# Shaping a minibinder against a nematode globin domain

The target was a globin domain-containing protein from Onchocercidae: MYVESKRHANKSSANICAEEIKRLSQEQRYIIQKTFKYLYNDPQKNGQKIFVLLLGDFPEYKQIWPQFSGIPDSSIITADVVKEHGLVYLAGLKAIIDSMPYEEKLVKTINRITTAHLKWNICKSHIMNMLKEVVVILQSYPHCQGKHVEEAWFTLFDVIGNLVDTFK

The starting binder had 68 residues: MSEELEEKLRRLMKLWRRARKKGVPPSAVALFFELIEAENDPEALSAVADRLIEELEAFGLDDDDDDD

In silico complex, binder last:
């Protein structure tokens, strides 16, 4: 039973990813690709800003990342490990976004990333709280402002969050 | 980093968290990003932190109910 369910779930996980990814229209994928270039112009600094905002809003999230768990709240702004992880985070997001022109690659990339993160206490609420901080950084760039940009990024993160929660 | 600056940043992060819950003005977000940009310059970090604390306190986020 469990082995059969696991194998069937693997086929189903790719199909579930493929169906969820259809929620991202071609226009939304274009918007995300274009606006992400502003974030990735300085990925270390923008990644740092995202995580400083997140850990400022949710200090308990330090426990998700072992390298953060011992850092006092006052030290988060200047912590090199936060800058380093911010860069890693944006590189992972870049992998998804670079896959957007290639439907099969996008399905595989999202499936791999959501599956790789399922071993920990990460759920959709963590994903959507991260989105809030990404939007703050995006809004600091005039070309990334607007409801259509926010909606495109919301849809991407909602897709990822739904998949994370579905595969738990 | 000096002990005085550490205490200032600790107070700032507490105020900032409360401000984010209520909604911060765009000027406060801009100062917060200046703070991050100044991280390797203790005098700049302290000066931007002072400005941000002052703005957040003027915004009305200095009351005692920040432990919710």
């Amino acid at each position: 039973m469990y082995v059969e369910s696991k194998r069937h779930a693997n086929k189903s996980s790719a199909n579930i990813c493929a169906e969820e990814i259809k929620r991202l229209s071609q226009e939304q994928r274009y918007i995300i690709q274009k606006t992400f270039k502003y974030l990735y112009n300085d990925p270390q600094k923008n990644g740092q800003k995202i995580f400083v905002l997140l850990l400022g809003d949710f200090p308990e999230y330090k426990q998700i990342w072992p390298q953060f768990s011992g850092i006092p709240d006052s030290s988060i702004i200047t912590a090199d490990v936060v800058k380093e992880h911010g860069l890693v985070y944006l590189a992972g997001l870049k992998a998804i976004i670079d896959s957007m022109p290639y439907e099969e690659k996008l399905v595989k990339t999202i499936n791999r990333i959501t599956t790789a993160h399922l071993k920990w206490n990460i759920c959709k609420s963590h994903i959507m709280n991260m989105l809030k901080e990404v939007v703050v950084i995006l809004q600091s760039y005039p070309h990334c402002q607007g409801k259509h940009v926010e909606e495109a990024w919301f849809t991407l993160f909602d897709v990822i969050g739904n998949l994370v929660d579905t595969f738990k | 980093m000096s002990e005085e600056l550490e205490e200032k940043l600790r107070r700032l992060m507490k105020l900032w968290r409360r401000a984010r819950k209520k909604g911060v003005p765009p000027s406060a977000v801009a100062l917060f990003f200046e703070l991050i940009e100044a991280e390797n310059d203790p005098e700049a970090l302290s000066a931007v932190a002072d400005r941000l604390i002052e703005e957040l306190e003027a915004f009305g986020l200095d009351d005692d109910d920040d432990d919710d």

The target's site was helical, with hydrophobic Val52, Leu53, Ile77 and Ile137 among charged residues such as Lys45, Lys49, Asp57 and Lys83. The binder's first helix presented Met13 to target Ile77, and Arg17 and Arg20 to target Asp57. Its second helix covered target Lys49, Val52 and Leu53.

Every structure and effect on binding described here came from computation, not experiment. Each trial mutated the best binder so far, called the reference, and only improvements were carried forward.

## The two helices

In trial 1, the predicted binding call for histidine in place of Arg17 and arginine in place of Phe33 was a loss. Binder Arg17 had rested against target Asp57 and Pro59, and Phe33 against target Lys49, Leu53 and Ile137. A charge may have suited that largely hydrophobic patch poorly, but the mutant could not be placed reliably.

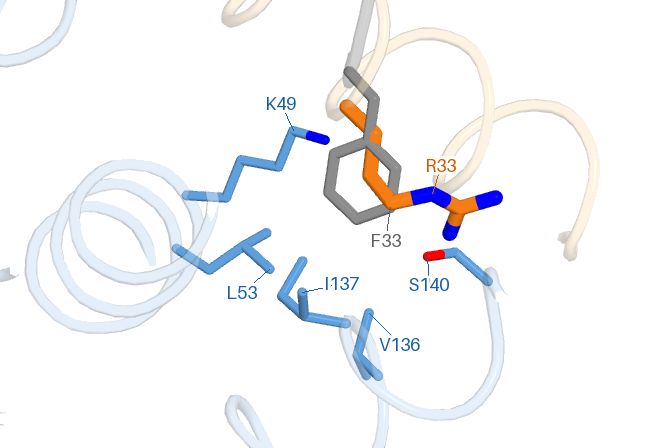
Arginine in place of Phe33 near target Lys49, Leu53 and Ile137, with the old side chain gray, the new one orange and target residues blue. Each close-up shows one of several predicted models, with close polar atoms joined by dashes; some don't hold up in repeat predictions, and the text doesn't count them.

In trial 2, the computed outcome of alanine in place of both Glu7 and Arg10 was an improvement, and this became the reference. On the first helix, position 7 had no lasting contact and position 10 only grazed target Ser74, before and after, so the contacts did not explain the gain.

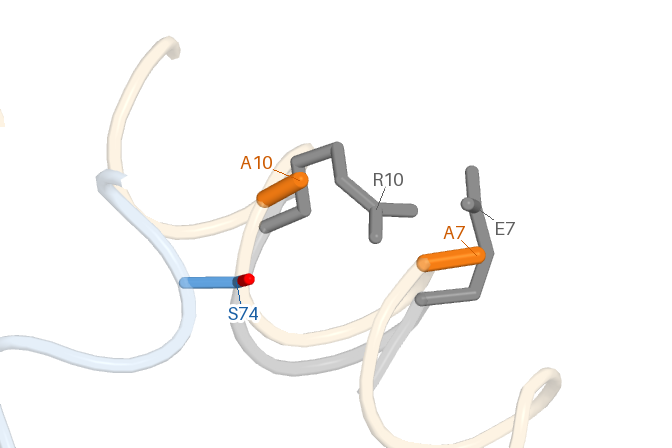
Alanine in place of Glu7 and Arg10, with target Ser74.

With glutamine in place of Glu6 and aspartate in place of Arg17 in trial 3, predicted binding was greatly reduced. Binder Glu6 had only brushed target Ser74 and Ser75. The new aspartate may have repelled target Asp57, although no dependable model showed this.

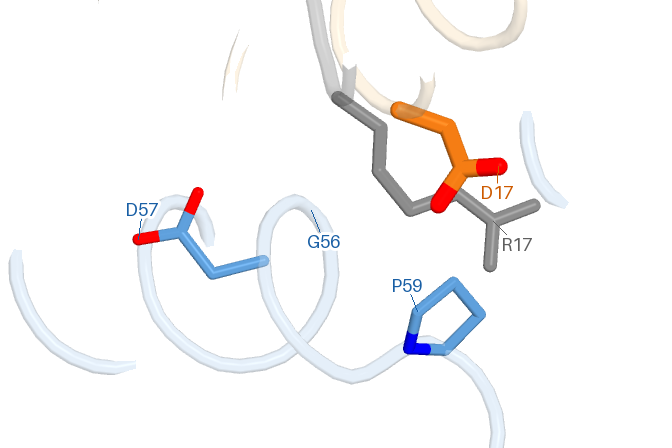
Aspartate in place of Arg17, with target Gly56, Asp57 and Pro59.

Introduced in trial 4, phenylalanine in place of Leu9 and threonine in place of Phe33 compromised the predicted affinity. The new ring on the first helix reached target Ile77, while threonine kept target Lys49 but lost Leu53 and Ile137. Uncovering that hydrophobic surface was a plausible cost.

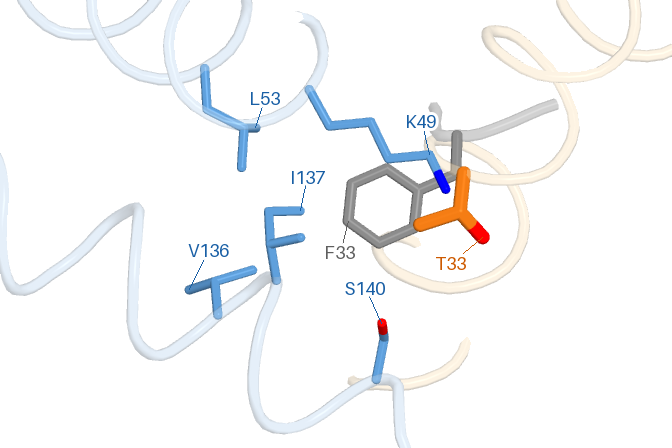
Threonine in place of Phe33, with target Lys49, Leu53 and Ile137.

## The loops and the first helix

In trial 5, the predicted binding call for serine in place of Glu39 was a gain, and the mutation joined the reference. This loop position exchanged a salt bridge with target Lys45 for packing against target Ile77 and Thr78, and binder Asn40 gained a hydrogen bond to target Lys83. A small, neutral residue probably let the loop settle better.

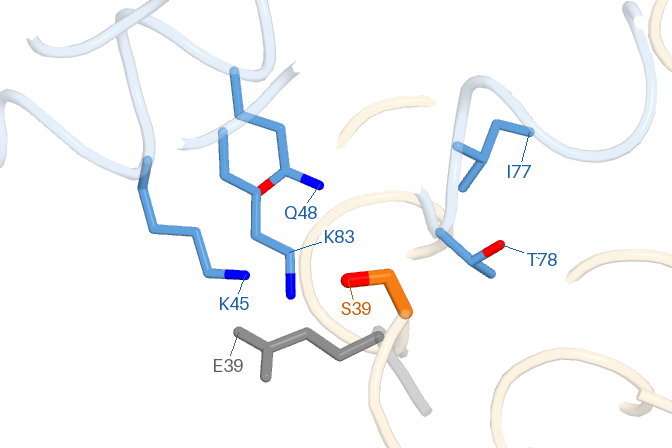
Serine in place of Glu39, with target Lys45, Ile77, Thr78 and Lys83.

In trial 6, the computed outcome of tyrosine in place of Met1 and asparagine in place of Met13 was a large loss. The methionines had lain against target Ser75 and Ile77, respectively. Short, polar asparagine seemed a poor partner for isoleucine, but the mutant's placement was too uncertain to check.

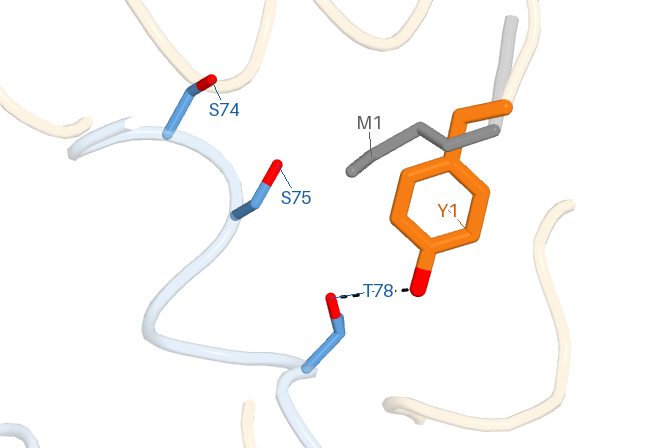
Tyrosine in place of Met1, with target Ser74, Ser75 and Thr78.

With asparagine in place of Arg17 in trial 7, modelled binding was reduced. Packing against target Pro59 gave way to hydrogen bonds with the backbone of target Gly56 and Asp57. These apparently could not replace arginine's reach and charge beside an acidic patch.

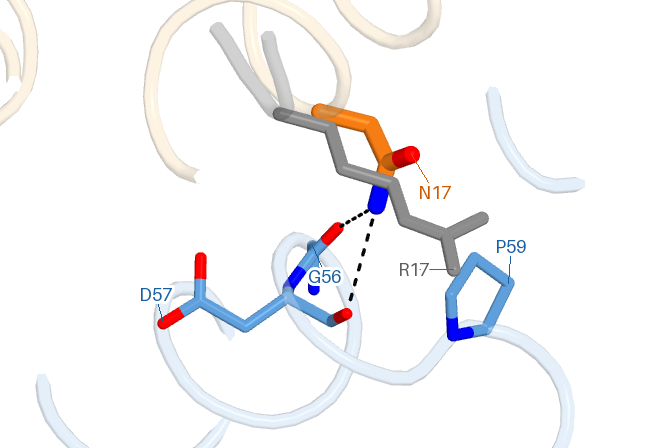
Asparagine in place of Arg17, with target Gly56, Asp57 and Pro59.

Introduced in trial 8, arginine in place of Lys22 and aspartate in place of Ser39 lowered the expected affinity. Position 22 made no persistent contact either way. Binder Asp39 formed a salt bridge with target Lys83, and binder Leu45 met target Thr78, but the serine's packing and binder Asn40's hydrogen bond disappeared. Both acidic residues thus seemed to suit this loop less than serine.

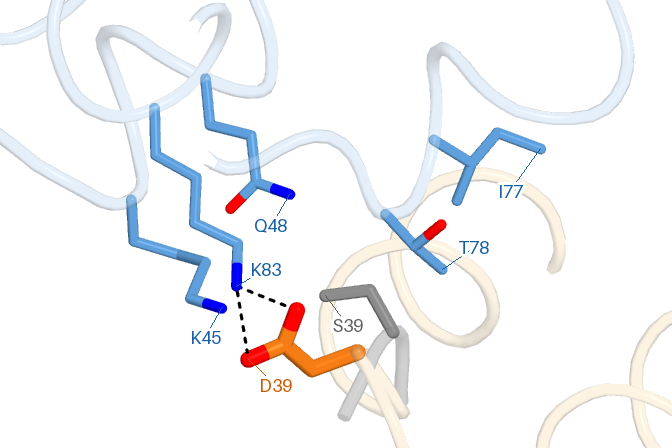
Aspartate in place of Ser39, with target Ile77, Thr78 and Lys83.

In trial 9, the predicted binding call for alanine in place of Glu4 was essentially no change, and the reference stood. Neither side chain, early in the first helix, engaged the target consistently.

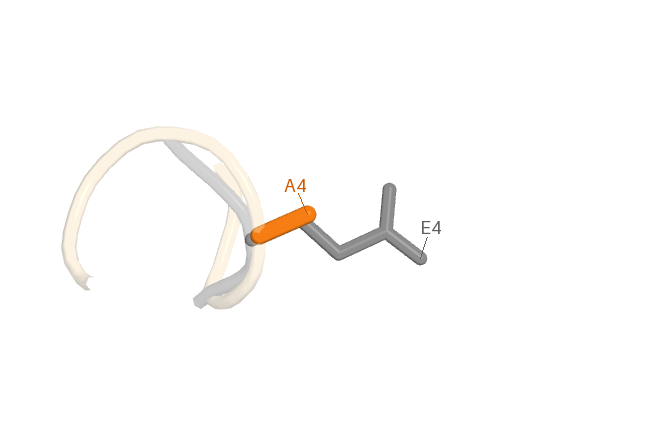
Alanine in place of Glu4, with no target residue near enough to draw.

## The helical face and its edges

In trial 10, the computed outcome of proline in place of Leu35 was a loss. Contact with target Ile77 dwindled, binder Phe32 left target Val52, and binder Phe33 left target Leu53. Proline, which lacks a backbone amide hydrogen, probably distorted the second helix. New bonds from binder Arg17 to target Gly56 and Asp73 did not compensate.

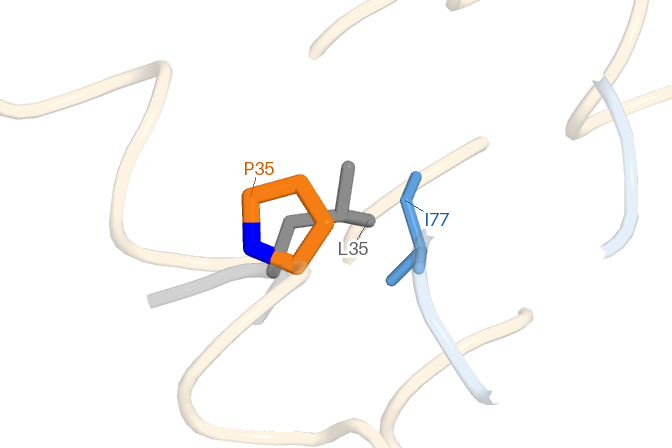
Proline in place of Leu35, with target Ile77.

With arginine in place of Met1 and glutamine in place of Arg17 in trial 11, predicted binding was reduced. Yet hydrogen bonds appeared from binder Arg1 to target Ser74, Ser75 and Thr78, and from binder Glu6 to target Ser74. The glutamine kept target Pro59 and bonded to target Gly56's backbone. Losing the charge at position 17 may have outweighed these additions.

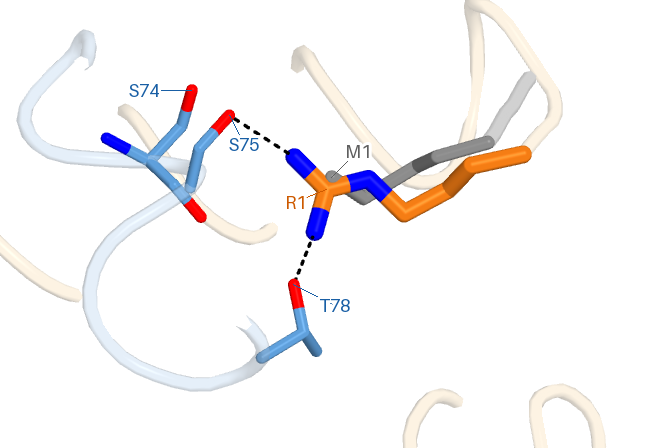
Arginine in place of Met1, with target Ser74, Ser75 and Thr78.

Introduced in trial 12, tryptophan in place of Met13 compromised the modelled affinity. The ring retained target Ile77 and added Val52, Gly56 and Asp73, so lost contacts were no explanation. Flexible methionine perhaps fitted with less strain.

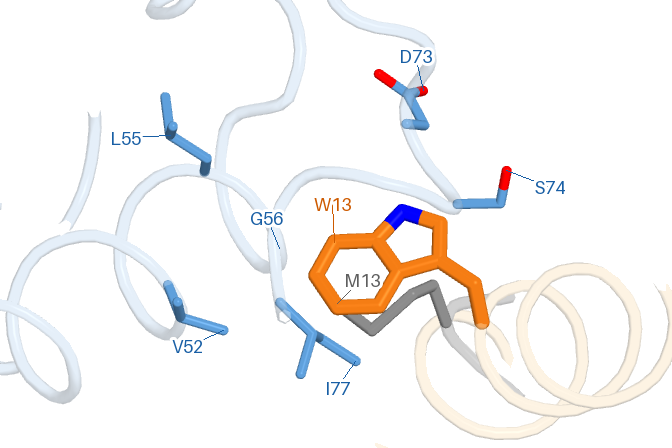
Tryptophan in place of Met13, with target Val52, Gly56, Asp73 and Ile77.

In trial 13, the predicted binding call for tryptophan in place of Glu37 was a large loss. This second-helix position gave up its packing and salt bridge with target Lys49 and leaned on target Lys45 instead. Although binder Arg17 gained target Asp57 and binder Phe33 gained target Val136, depriving Lys49 of a polar partner seemed to matter more.

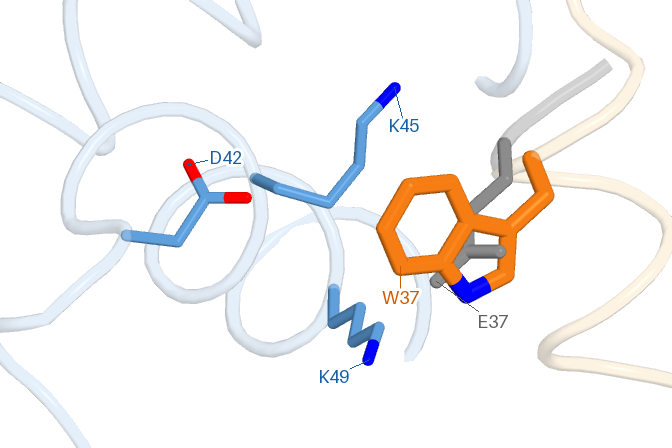
Tryptophan in place of Glu37, with target Asp42, Lys45 and Lys49.

In trial 14, the computed outcome of leucine in place of Ile36 was a large loss. Leucine kept target Lys49 and Val52 but traded Gln48 for Ile77. Binder Glu37 also lost target Lys49, and binder Asn40 lost target Lys83. Merely moving a side-chain branch apparently unsettled the surrounding polar contacts.

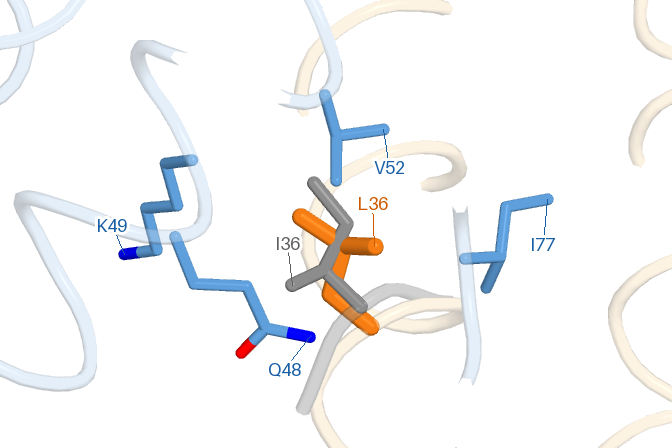
Leucine in place of Ile36, with target Gln48, Lys49, Val52 and Ile77.

With tyrosine in place of Leu9 and lysine in place of Arg17 in trial 15, expected binding was sharply reduced. The tyrosine and binder Ile36 reached target Ile77, while binder Met13 shifted from there to target Gly56. The lysine only skimmed target Pro59, and the second helix lost packing from Phe33 to target Leu53 and from Glu37 to target Lys49. Crowding by the ring, lysine's shorter reach, or both could have been responsible.

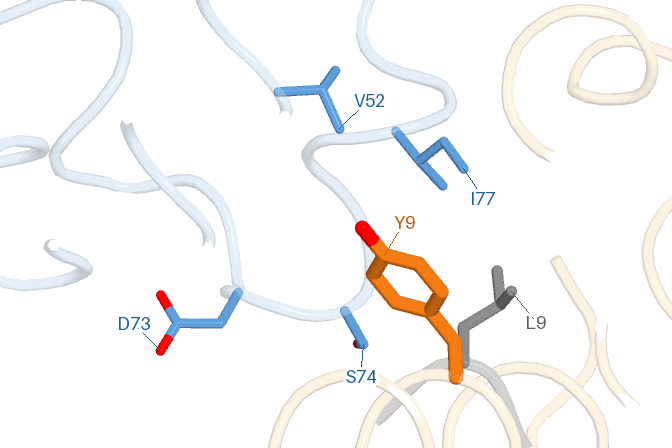
Tyrosine in place of Leu9, with target Ser74 and Ile77.

Introduced in trial 16, leucine in place of Glu6 and glutamine in place of Phe33 weakened the predicted affinity. Position 6 stayed marginal. The glutamine hydrogen-bonded to target Lys49 and kept Ile137, but lost Leu53 and Ser140. A polar amide beside hydrophobic surface may have cost more than binder Arg17 gained from a new salt bridge with target Asp73.

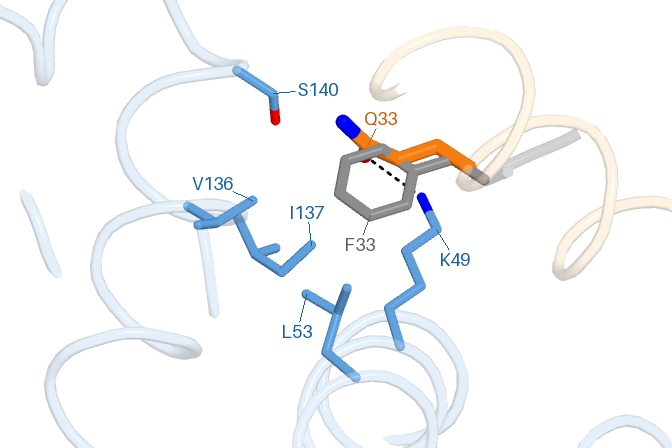
Glutamine in place of Phe33, with target Lys49, Leu53, Ile137 and Ser140.

In trial 17, the predicted binding call for leucine in place of Phe33 and asparagine in place of Glu37 was a gain, and both were kept. Leucine covered target Lys49 and Ile137, as glutamine had, but with a nonpolar side chain. Asparagine replaced the salt bridge to target Lys49 with a hydrogen bond. Neither mutation was tested alone, so the credit belonged to the pair.

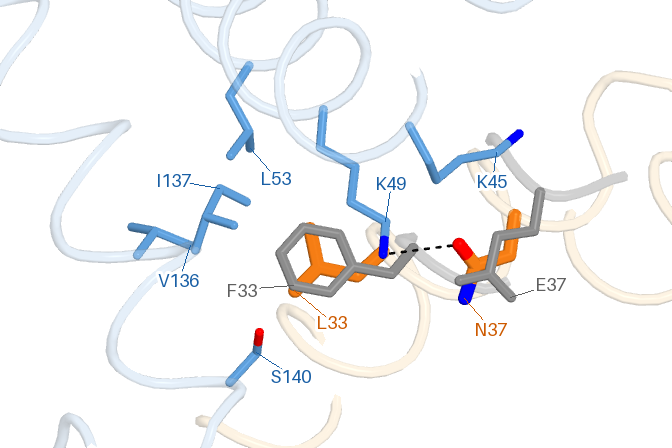
Leucine in place of Phe33 and asparagine in place of Glu37, with target Lys49 and Ile137.

## The whole interface

The best design carried Ala7, Ala10, Leu33, Asn37 and Ser39. Its interface was modelled with confidence, and its predicted binding was far better than at the start.

Its sequence was: MSEELEAKLARLMKLWRRARKKGVPPSAVALFLELINASNDPEALSAVADRLIEELEAFGLDDDDDDD

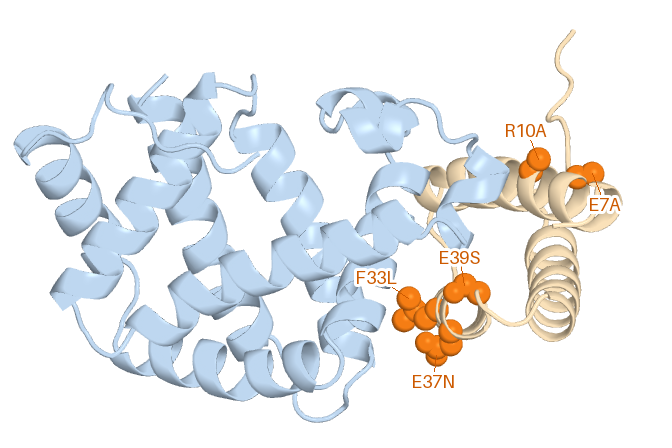
The final complex, with the target pale blue, the binder pale orange and side chains that differ from the start as orange spheres.

On the binder's second helix, the predictions favored a hydrophobic face: isoleucine at 36 against target Gln48, Lys49 and Val52, Leu35 against target Ile77, and probably a nonpolar residue at 33 against target Ile137. On the first helix they favored flexible Met13 beside target Ile77, and arginine at 17, which finally reached target Pro59 and Asp73. Binder Phe32, on target Val52 and Leu53, and binder Arg20, bridging target Asp57 and Glu133, also carried the interface but were never varied.

Around this core, the predictions favored a polar partner for target Lys49 at position 37 and a small, neutral residue at 39, with binder Asn40 bonding to target Lys83. They disfavored proline at 35, leucine at 36, tryptophan at 13 or 37, acids at 39 and, less certainly, aromatic rings at 9. Extra contacts seldom paid when they displaced existing ones.